Antibody Fv variants against ferrous iron transport protein A

The surface this antibody Fv covered on ferrous iron transport protein A, from Actinomycetes, was strongly charged. It took in an arginine-rich strand, a second strand running into the acidic C-terminal tail, and a proline-glycine stretch of loop.

Target sequence: MRPGDFARGAVMRLRRVTGDRRHRRRLAELGFVPGASLSVLGRGMHGGLVLALGDGRVAVDALTAATLVVEPADE

Starting Fv: VH: QVQLVQSGAEVKKPGSSVKVSCKASGGTFTNKGSHWVRQAPGQGLEWIGRIKFKDGSTNYNQKFKGRATITADKSTSTAYMELSSLRSEDTAVYYCARNGPHSSGNFGYWGQGTLVTVSS VL: QIQLTQSPSSLSASVGDRVTITCSASSSVFDIYWYQQKPGKAPKAWIYYFENLESGVPSRFSGSGSGTDYTLTISSLQPEDFATYYCQQKEDGIWTFGGGTKVEIK

Modelled complex:
Amino acid sequence: MRPGDFARGAVMRLRRVTGDRRHRRRLAELGFVPGASLSVLGRGMHGGLVLALGDGRVAVDALTAATLVVEPADE
Amino acid sequence: QVQLVQSGAEVKKPGSSVKVSCKASGGTFTNKGSHWVRQAPGQGLEWIGRIKFKDGSTNYNQKFKGRATITADKSTSTAYMELSSLRSEDTAVYYCARNGPHSSGNFGYWGQGTLVTVSS
Amino acid sequence: QIQLTQSPSSLSASVGDRVTITCSASSSVFDIYWYQQKPGKAPKAWIYYFENLESGVPSRFSGSGSGTDYTLTISSLQPEDFATYYCQQKEDGIWTFGGGTKVEIK
Repeated sequence: MRPGDFARGAVMRLRRVTGDRRHRRRLAELGFVPGASLSVLGRGMHGGLVLALGDGRVAVDALTAATLVVEPADE
Repeated sequence: QVQLVQSGAEVKKPGSSVKVSCKASGGTFTNKGSHWVRQAPGQGLEWIGRIKFKDGSTNYNQKFKGRATITADKSTSTAYMELSSLRSEDTAVYYCARNGPHSSGNFGYWGQGTLVTVSS
Repeated sequence: QIQLTQSPSSLSASVGDRVTITCSASSSVFDIYWYQQKPGKAPKAWIYYFENLESGVPSRFSGSGSGTDYTLTISSLQPEDFATYYCQQKEDGIWTFGGGTKVEIK
């Protein structure tokens, strides 16, 4: 599953970030680490998302959002 | 911080039922699943089932389908597991467990266990 | 329901040995979780999302695998590592455990 598959406000957990080592490192520095909690706060016109990530907010484009492998937090 | 406290040990006769309780304290996990796992003496872990506090939905290990009933009281953060038609093979320590902080797939919080002994 | 087969069921090893435990699933799973259990105690969550160590787990532990085949490795066995280790998975709202691997003192 990916963050775009979730309703606004639904809480999810990050399983992993796909892509090359540079991409994974950049996302980890922003807080995208395995087990992190996130939810969708808003959607852009081109598949971009605004995500709640811990106590912060991060905007990601569609390509970046597609690299976030997630699961439901309440399953 | 989070503690799962289970009801005390039980001794039961074959054919009877047992109901074990599990109360969470020290935190709030009302949007998480409550799981039940048993372990017979000298044996491995066996998942029985789980209930979601959010909507009361349940899933069961097929082995226990028809014998196990899991319920919850969201207002007290307490889950219950009832096992009917008890046999000597049901002698085990029964654990409640809840998802930990890192994933929805594994169990980070465990109760102390409740020994259920089924003997004639 | 997916079956998890752990191998070996038990092993004897010395302090300092490299230990590898396998967990094979009857069909492909997204992730495997590992638990450590000592006698008379509840299991402890040990590894999540197949390779990530829970807080407080020593770095000598590692997890790897994909699809149906997963491993837990202890690079240099320590006295406190003698325990039983269980793998676990979740698919389609059903959780299953492996049969366990008991790690004993040689």

Nothing was measured in the lab: the structures were predicted, and every outcome was judged from the computed interface. Binder residues are marked HC or LC for the heavy or light chain, and unmarked residues belong to the target. Numbering is sequential along each chain and follows no antibody scheme.

At the start, LC Asp31 formed salt bridges with the target's Arg15 and Arg16. HC Ser104, LC Tyr49 and LC Lys90 converged on Glu71, while LC Tyr48 and LC Asn52 rested against Pro34. At the tail, HC Lys54 paired with Asp74 and HC Lys52 lay against Glu75. This design was the first running best, and each candidate was built on the running best and compared with it.

The first candidate had histidine in place of HC Ser104 and lysine in place of LC Tyr49. The serine, in CDR-H3, had hydrogen bonded to Glu71 and the backbone of Pro72. The tyrosine, in CDR-L2, had lain against Arg15 and Glu71 and hydrogen bonded to the latter. The pair ranked far worse, and the Fv could not be placed reliably. Disturbing two partners of Glu71 was a plausible cause, though their effects could not be separated here.

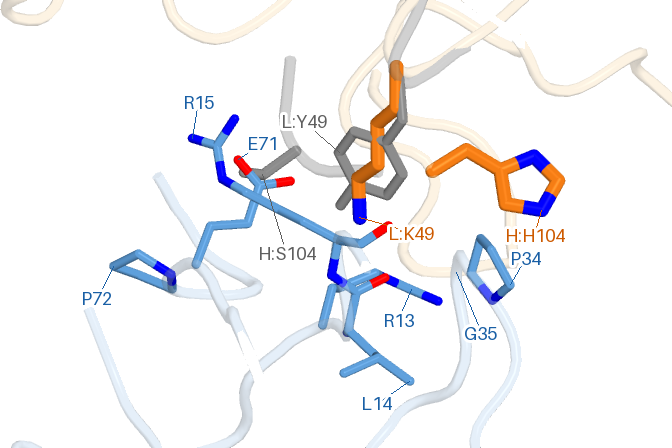
LC Tyr49 to lysine and HC Ser104 to histidine, laid onto the earlier pose near Arg15, Glu71 and Pro72, with old side chains gray, new ones orange and target residues blue. The close-ups each come from a single predicted structure, whose polar contacts are dashed; the text goes by what most predictions agree on, which may be fewer bonds.

Next came tryptophan in place of HC Gly100 and glutamine in place of HC His102, both in CDR-H3. The glycine had made no consistent target contact, and the histidine had only grazed Arg13 and Gly35. Predicted binding was far weaker, with no dependable pose. Such light contacts did not explain the loss, although the loop may have needed glycine's small size or flexibility.

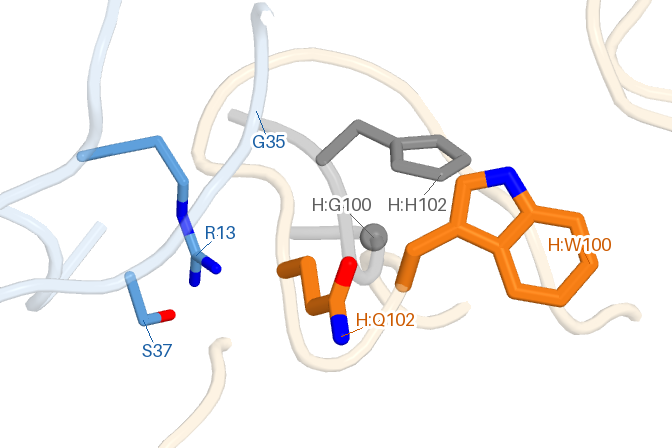
HC Gly100 to tryptophan and HC His102 to glutamine, with the target's Arg13, Gly35 and Ser37.

Serine in place of LC Tyr49 changed only the residue that had covered Arg15 and hydrogen bonded to Glu71. This candidate underperformed severely in silico, and its placement was uncertain. Serine kept a hydroxyl, but presumably lacked both the reach to meet the carboxylate and a flat face to support the arginine.

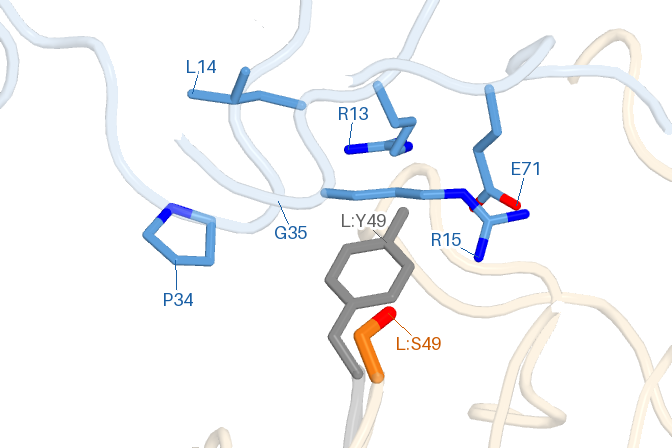
LC Tyr49 to serine, laid onto the earlier pose beside the target's Leu14, Arg15 and Glu71.

In CDR-L1, the fourth candidate carried glutamate in place of LC Phe30, which had just brushed Arg15 and Arg16. It ranked better and became the running best. The glutamate lay against Arg15 and made a backbone hydrogen bond to Arg16. Elsewhere, LC Tyr49 gained contact with Leu14, and LC Lys90 lost its salt bridge to Glu75. An acid probably suited the two arginines better than a loosely engaged ring had.

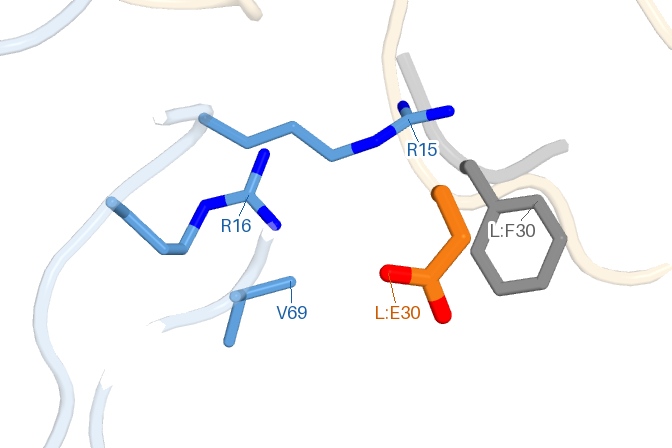
LC Phe30 to glutamate, with the target's Arg15, Arg16 and Val69.

Leucine in place of HC His35 came together with tyrosine in place of LC Asp31. The histidine, in CDR-H1, had scarcely reached Glu75, whereas the aspartate, in CDR-L1, had bridged Arg15 and Arg16. Predicted binding became much weaker, and no credible complex emerged. Removing the charge that paired with both arginines was a likely cause, but the HC mutation may have contributed.

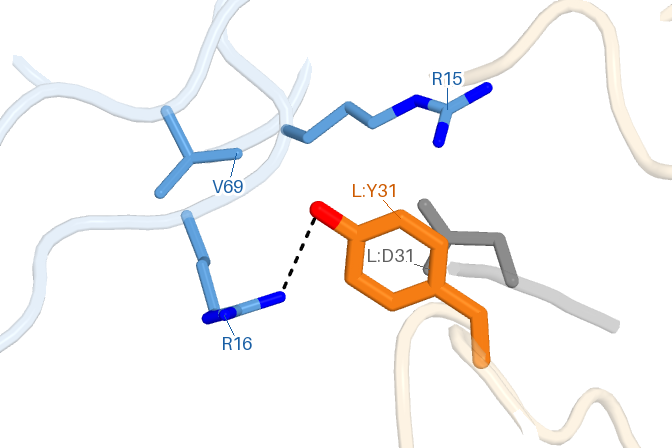
LC Asp31 to tyrosine, with the target's Arg15, Arg16 and Val69.

The sixth candidate combined glutamate in place of HC Pro101, whose backbone had hydrogen bonded to Arg13, with glutamine in place of LC Asp31, the partner of Arg15 and Arg16. It ranked far worse and gave no trustworthy pose. Neutral glutamine could not supply salt bridges, and removing the proline may have loosened CDR-H3. Either could have accounted for the result.

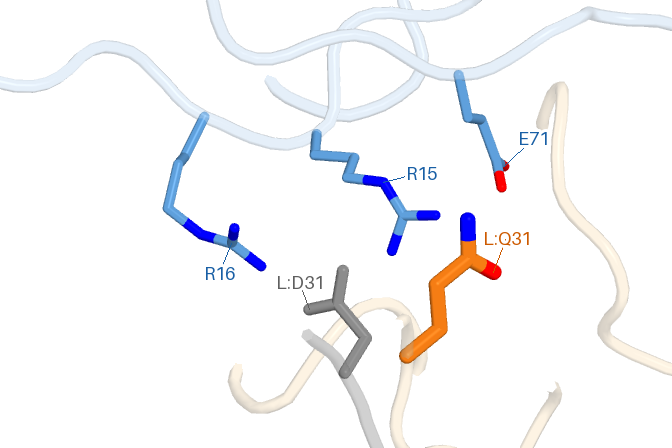
LC Asp31 to glutamine, laid onto the earlier pose near the target's Arg15, Arg16 and Glu71.

Glycine in place of HC Ser103 removed a CDR-H3 side chain at a position only marginally in contact with Arg13 and Glu71. In silico it underperformed by a wide margin, leaving the binding mode unresolved. The direct contacts offered little explanation. The serine may have helped shape the loop between HC Pro101 and HC Ser104, both of which hydrogen bonded to the target.

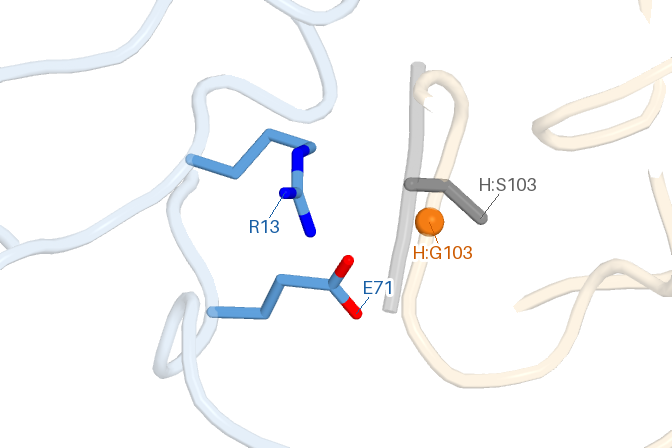
HC Ser103 to glycine, with the target's Arg13 and Glu71.

The eighth candidate put arginine in place of LC Asn52, a CDR-L2 residue that had rested on Pro34. The result was far weaker predicted binding, without a reliable structure to inspect. A long cationic side chain may have fitted poorly against the proline, or been unwelcome near an arginine-rich surface.

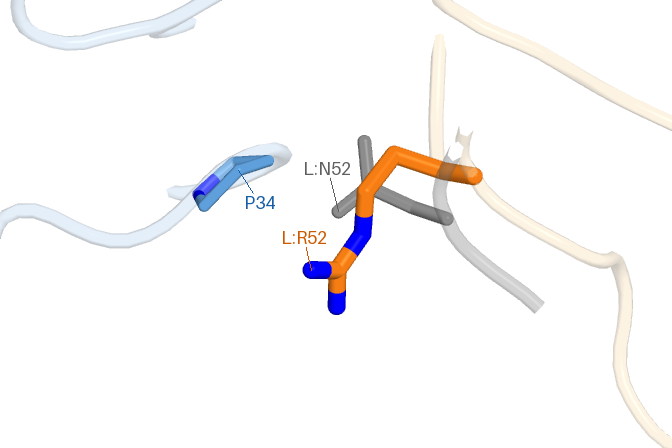
LC Asn52 to arginine, beside the target's Pro34.

In the same loop, threonine in place of LC Phe50 took away a ring that had leaned on Arg16. This candidate outperformed the running best in silico and replaced it. The threonine hardly reached Arg16, but HC His35 gained a hydrogen bond to the backbone of Glu75. HC Ser104 traded one hydrogen bond to Glu71 for packing against it, and also bonded to the backbone of Ala73. Since local contact had diminished, the benefit may have come from the Fv settling differently against the tail.

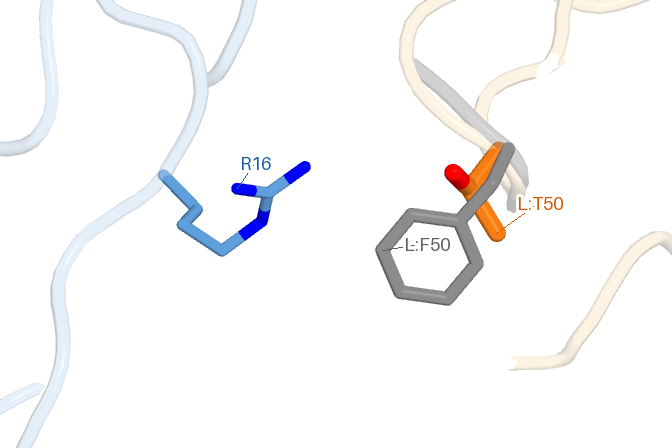
LC Phe50 to threonine, beside the target's Arg16.

The tenth candidate had asparagine in place of HC Gly33 and tyrosine in place of LC Lys90. The glycine, in CDR-H1, had skimmed Asp74 and Glu75. The lysine, in CDR-L3, had formed salt bridges with Glu71 and, in this running best, once more with Glu75, but it also sat near the like charge of Arg15. Predicted binding was stronger, and both mutations were carried forward.

HC Asn33 hydrogen bonded to Asp74, while LC Tyr90 packed against Glu71 and hydrogen bonded to it. HC Ser104 recovered its bond to Glu71, and LC Glu91 gained a salt bridge with Arg15. Meanwhile Glu75 lost contacts with HC His35, HC Ser104 and LC Trp95. Relief of the repulsion at Arg15 and the new hold on Asp74 were both plausible contributors, and neither mutation was tested alone.

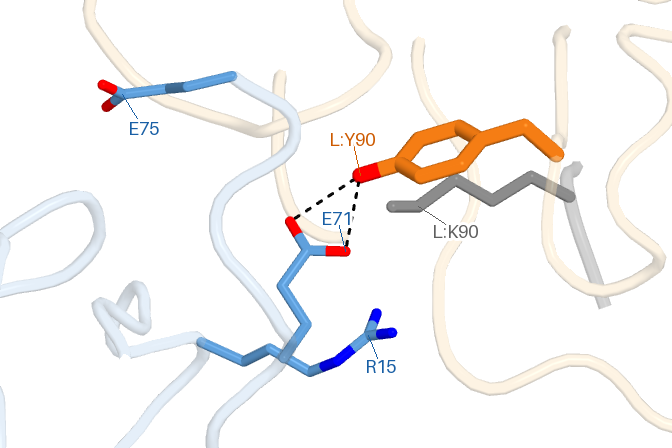
LC Lys90 to tyrosine, with the target's Arg15, Glu71 and Glu75.

Aspartate in place of HC Ser103 put a charge where the serine had lightly touched Arg13 and Glu71. The candidate ranked far worse. The aspartate made a backbone hydrogen bond to Arg13 and a hydrogen bond to Ser37, and LC Tyr49 picked up Pro34. However, HC Pro101 lost its bond to Arg13, and HC Ser104 lost both of its bonds to Glu71. Taken with the glycine result, this suggested that serine served mainly to keep its neighbours in position.

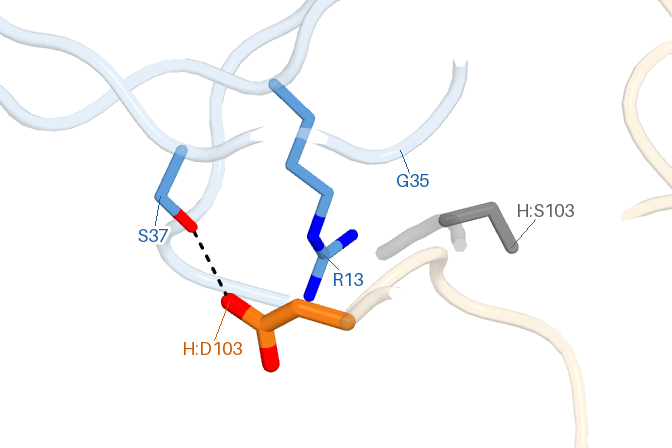
HC Ser103 to aspartate, with the old binder laid onto the new pose near the target's Arg13, Gly35 and Ser37.

The twelfth candidate paired aspartate in place of LC Asn52, which had sat against Pro34, with asparagine in place of LC Tyr90, which had packed and hydrogen bonded at Glu71. It underperformed heavily in silico and could not be positioned with confidence. Asparagine was perhaps too short to reach Glu71, and a charge against the proline may have been costly, but the two effects were not separable.

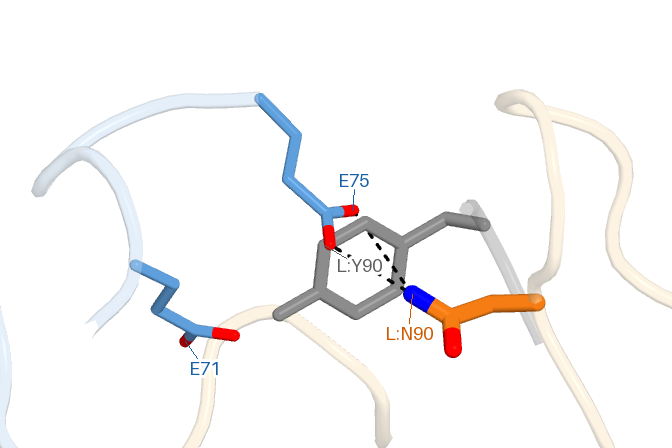
LC Tyr90 to asparagine, with the target's Glu71 and Glu75.

Glutamine in place of LC Asp31 then appeared with valine in place of LC Asn52, altering the residues that had bridged Arg15 and Arg16 and contacted Pro34, respectively. Predicted binding was much weaker, and the pose was indeterminate. Every candidate lacking LC Asp31 had fallen sharply, which pointed to its salt bridges, although each also carried a second mutation.

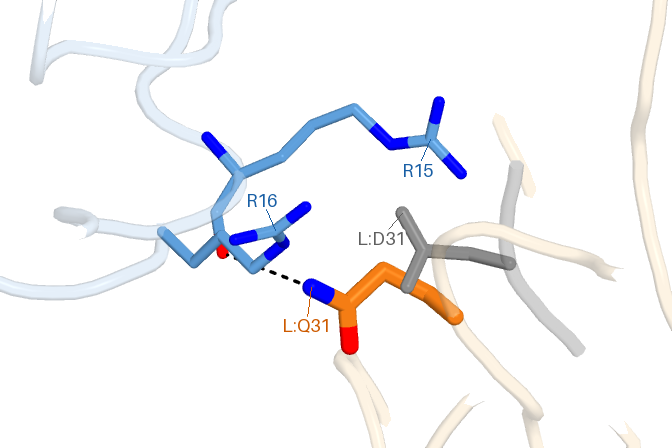
LC Asp31 to glutamine, with the target's Arg15 and Arg16.

Tryptophan in place of LC Tyr49 enlarged the ring that had spanned Leu14, Arg15 and Glu71 and hydrogen bonded to that glutamate. It ranked worse. The indole kept the Arg15 and Glu71 contacts, including the hydrogen bond, and reached Arg13 and Pro34 while leaving Leu14. HC Asn33 and HC Lys52 gained contacts with Glu75, but HC Pro101 lost its bond to Arg13 and LC Glu30 no longer lay against Arg15. An aromatic hydrogen bond donor apparently preserved more of tyrosine's role than serine had, while its bulk may have displaced neighbouring contacts.

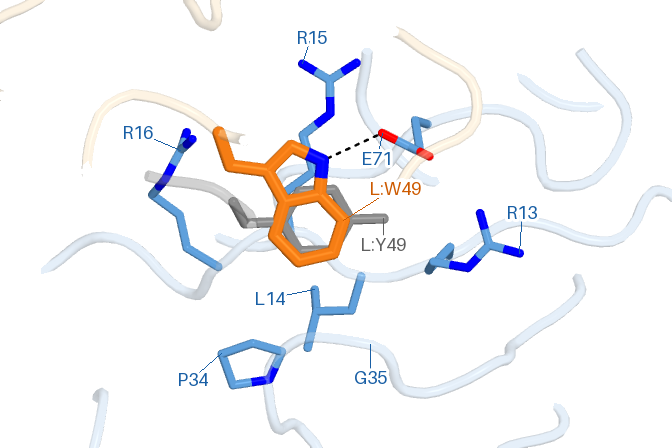
LC Tyr49 to tryptophan, with the target's Arg13, Leu14, Arg15, Pro34 and Glu71.

The fifteenth candidate had serine in place of HC Lys54, in CDR-H2, and histidine in place of HC Asn99, in CDR-H3. By then the lysine only grazed Glu75, and the asparagine had similarly faint contact with Asp74. The pair ranked far worse. The serine found no lasting partner, the histidine and HC Asn33 both lay against Glu75, and HC Ser103 bonded to Glu71. However, HC Ser104 and LC Tyr90 each lost a hydrogen bond to Glu71, which probably outweighed those gains. Which mutation drove the shift was unclear.

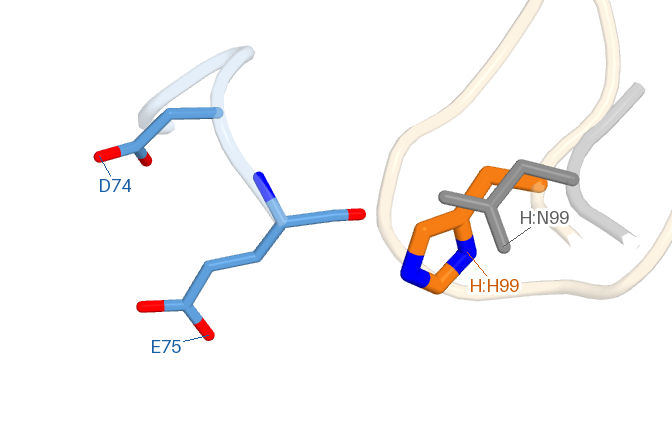
HC Asn99 to histidine, with the target's Asp74 and Glu75.

The best design overall was the tenth candidate, which ranked far better than the start and had a confidently predicted interface. It carried glutamate in place of LC Phe30, threonine in place of LC Phe50, tyrosine in place of LC Lys90 and asparagine in place of HC Gly33.

Final Fv: VH: QVQLVQSGAEVKKPGSSVKVSCKASGGTFTNKNSHWVRQAPGQGLEWIGRIKFKDGSTNYNQKFKGRATITADKSTSTAYMELSSLRSEDTAVYYCARNGPHSSGNFGYWGQGTLVTVSS VL: QIQLTQSPSSLSASVGDRVTITCSASSSVEDIYWYQQKPGKAPKAWIYYTENLESGVPSRFSGSGSGTDYTLTISSLQPEDFATYYCQQYEDGIWTFGGGTKVEIK

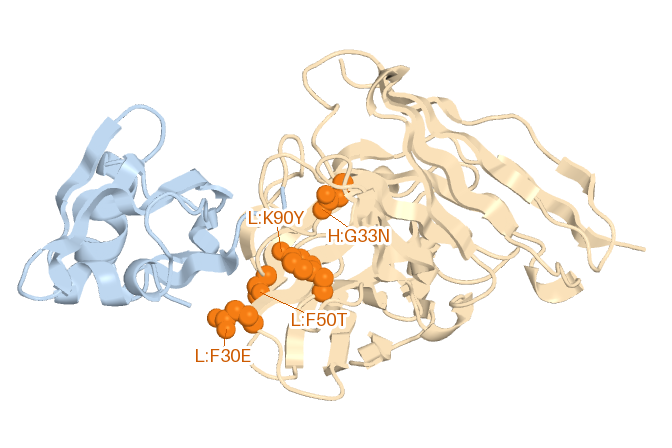
The whole final complex, with the target pale blue, the binder pale orange and the side chains that differ from the start as orange spheres.

Opposite the target's Arg15 and Arg16, the predictions favored acidic side chains, supplied by LC Glu30, LC Asp31 and LC Glu91. Around Glu71 they favored neutral hydrogen bond donors: the aromatic LC Tyr49 and LC Tyr90, and the small HC Ser104. The best-ranked interface also had the backbone of HC Pro101 on Arg13, the amide HC Asn33 on Asp74, and LC Tyr48 and LC Asn52 against Pro34, with threonine preferred to phenylalanine at LC position 50.

The predictions disfavored shrinking or enlarging LC Tyr49, putting arginine at LC position 52, and exchanging HC Ser103 for glycine or aspartate. Paired mutations also argued, less directly, against neutralizing LC Asp31 or altering other CDR-H3 residues, even those with little target contact. Extra contacts at the terminal Glu75 did not rescue predicted binding when hydrogen bonds to Arg13 or Glu71 were given up.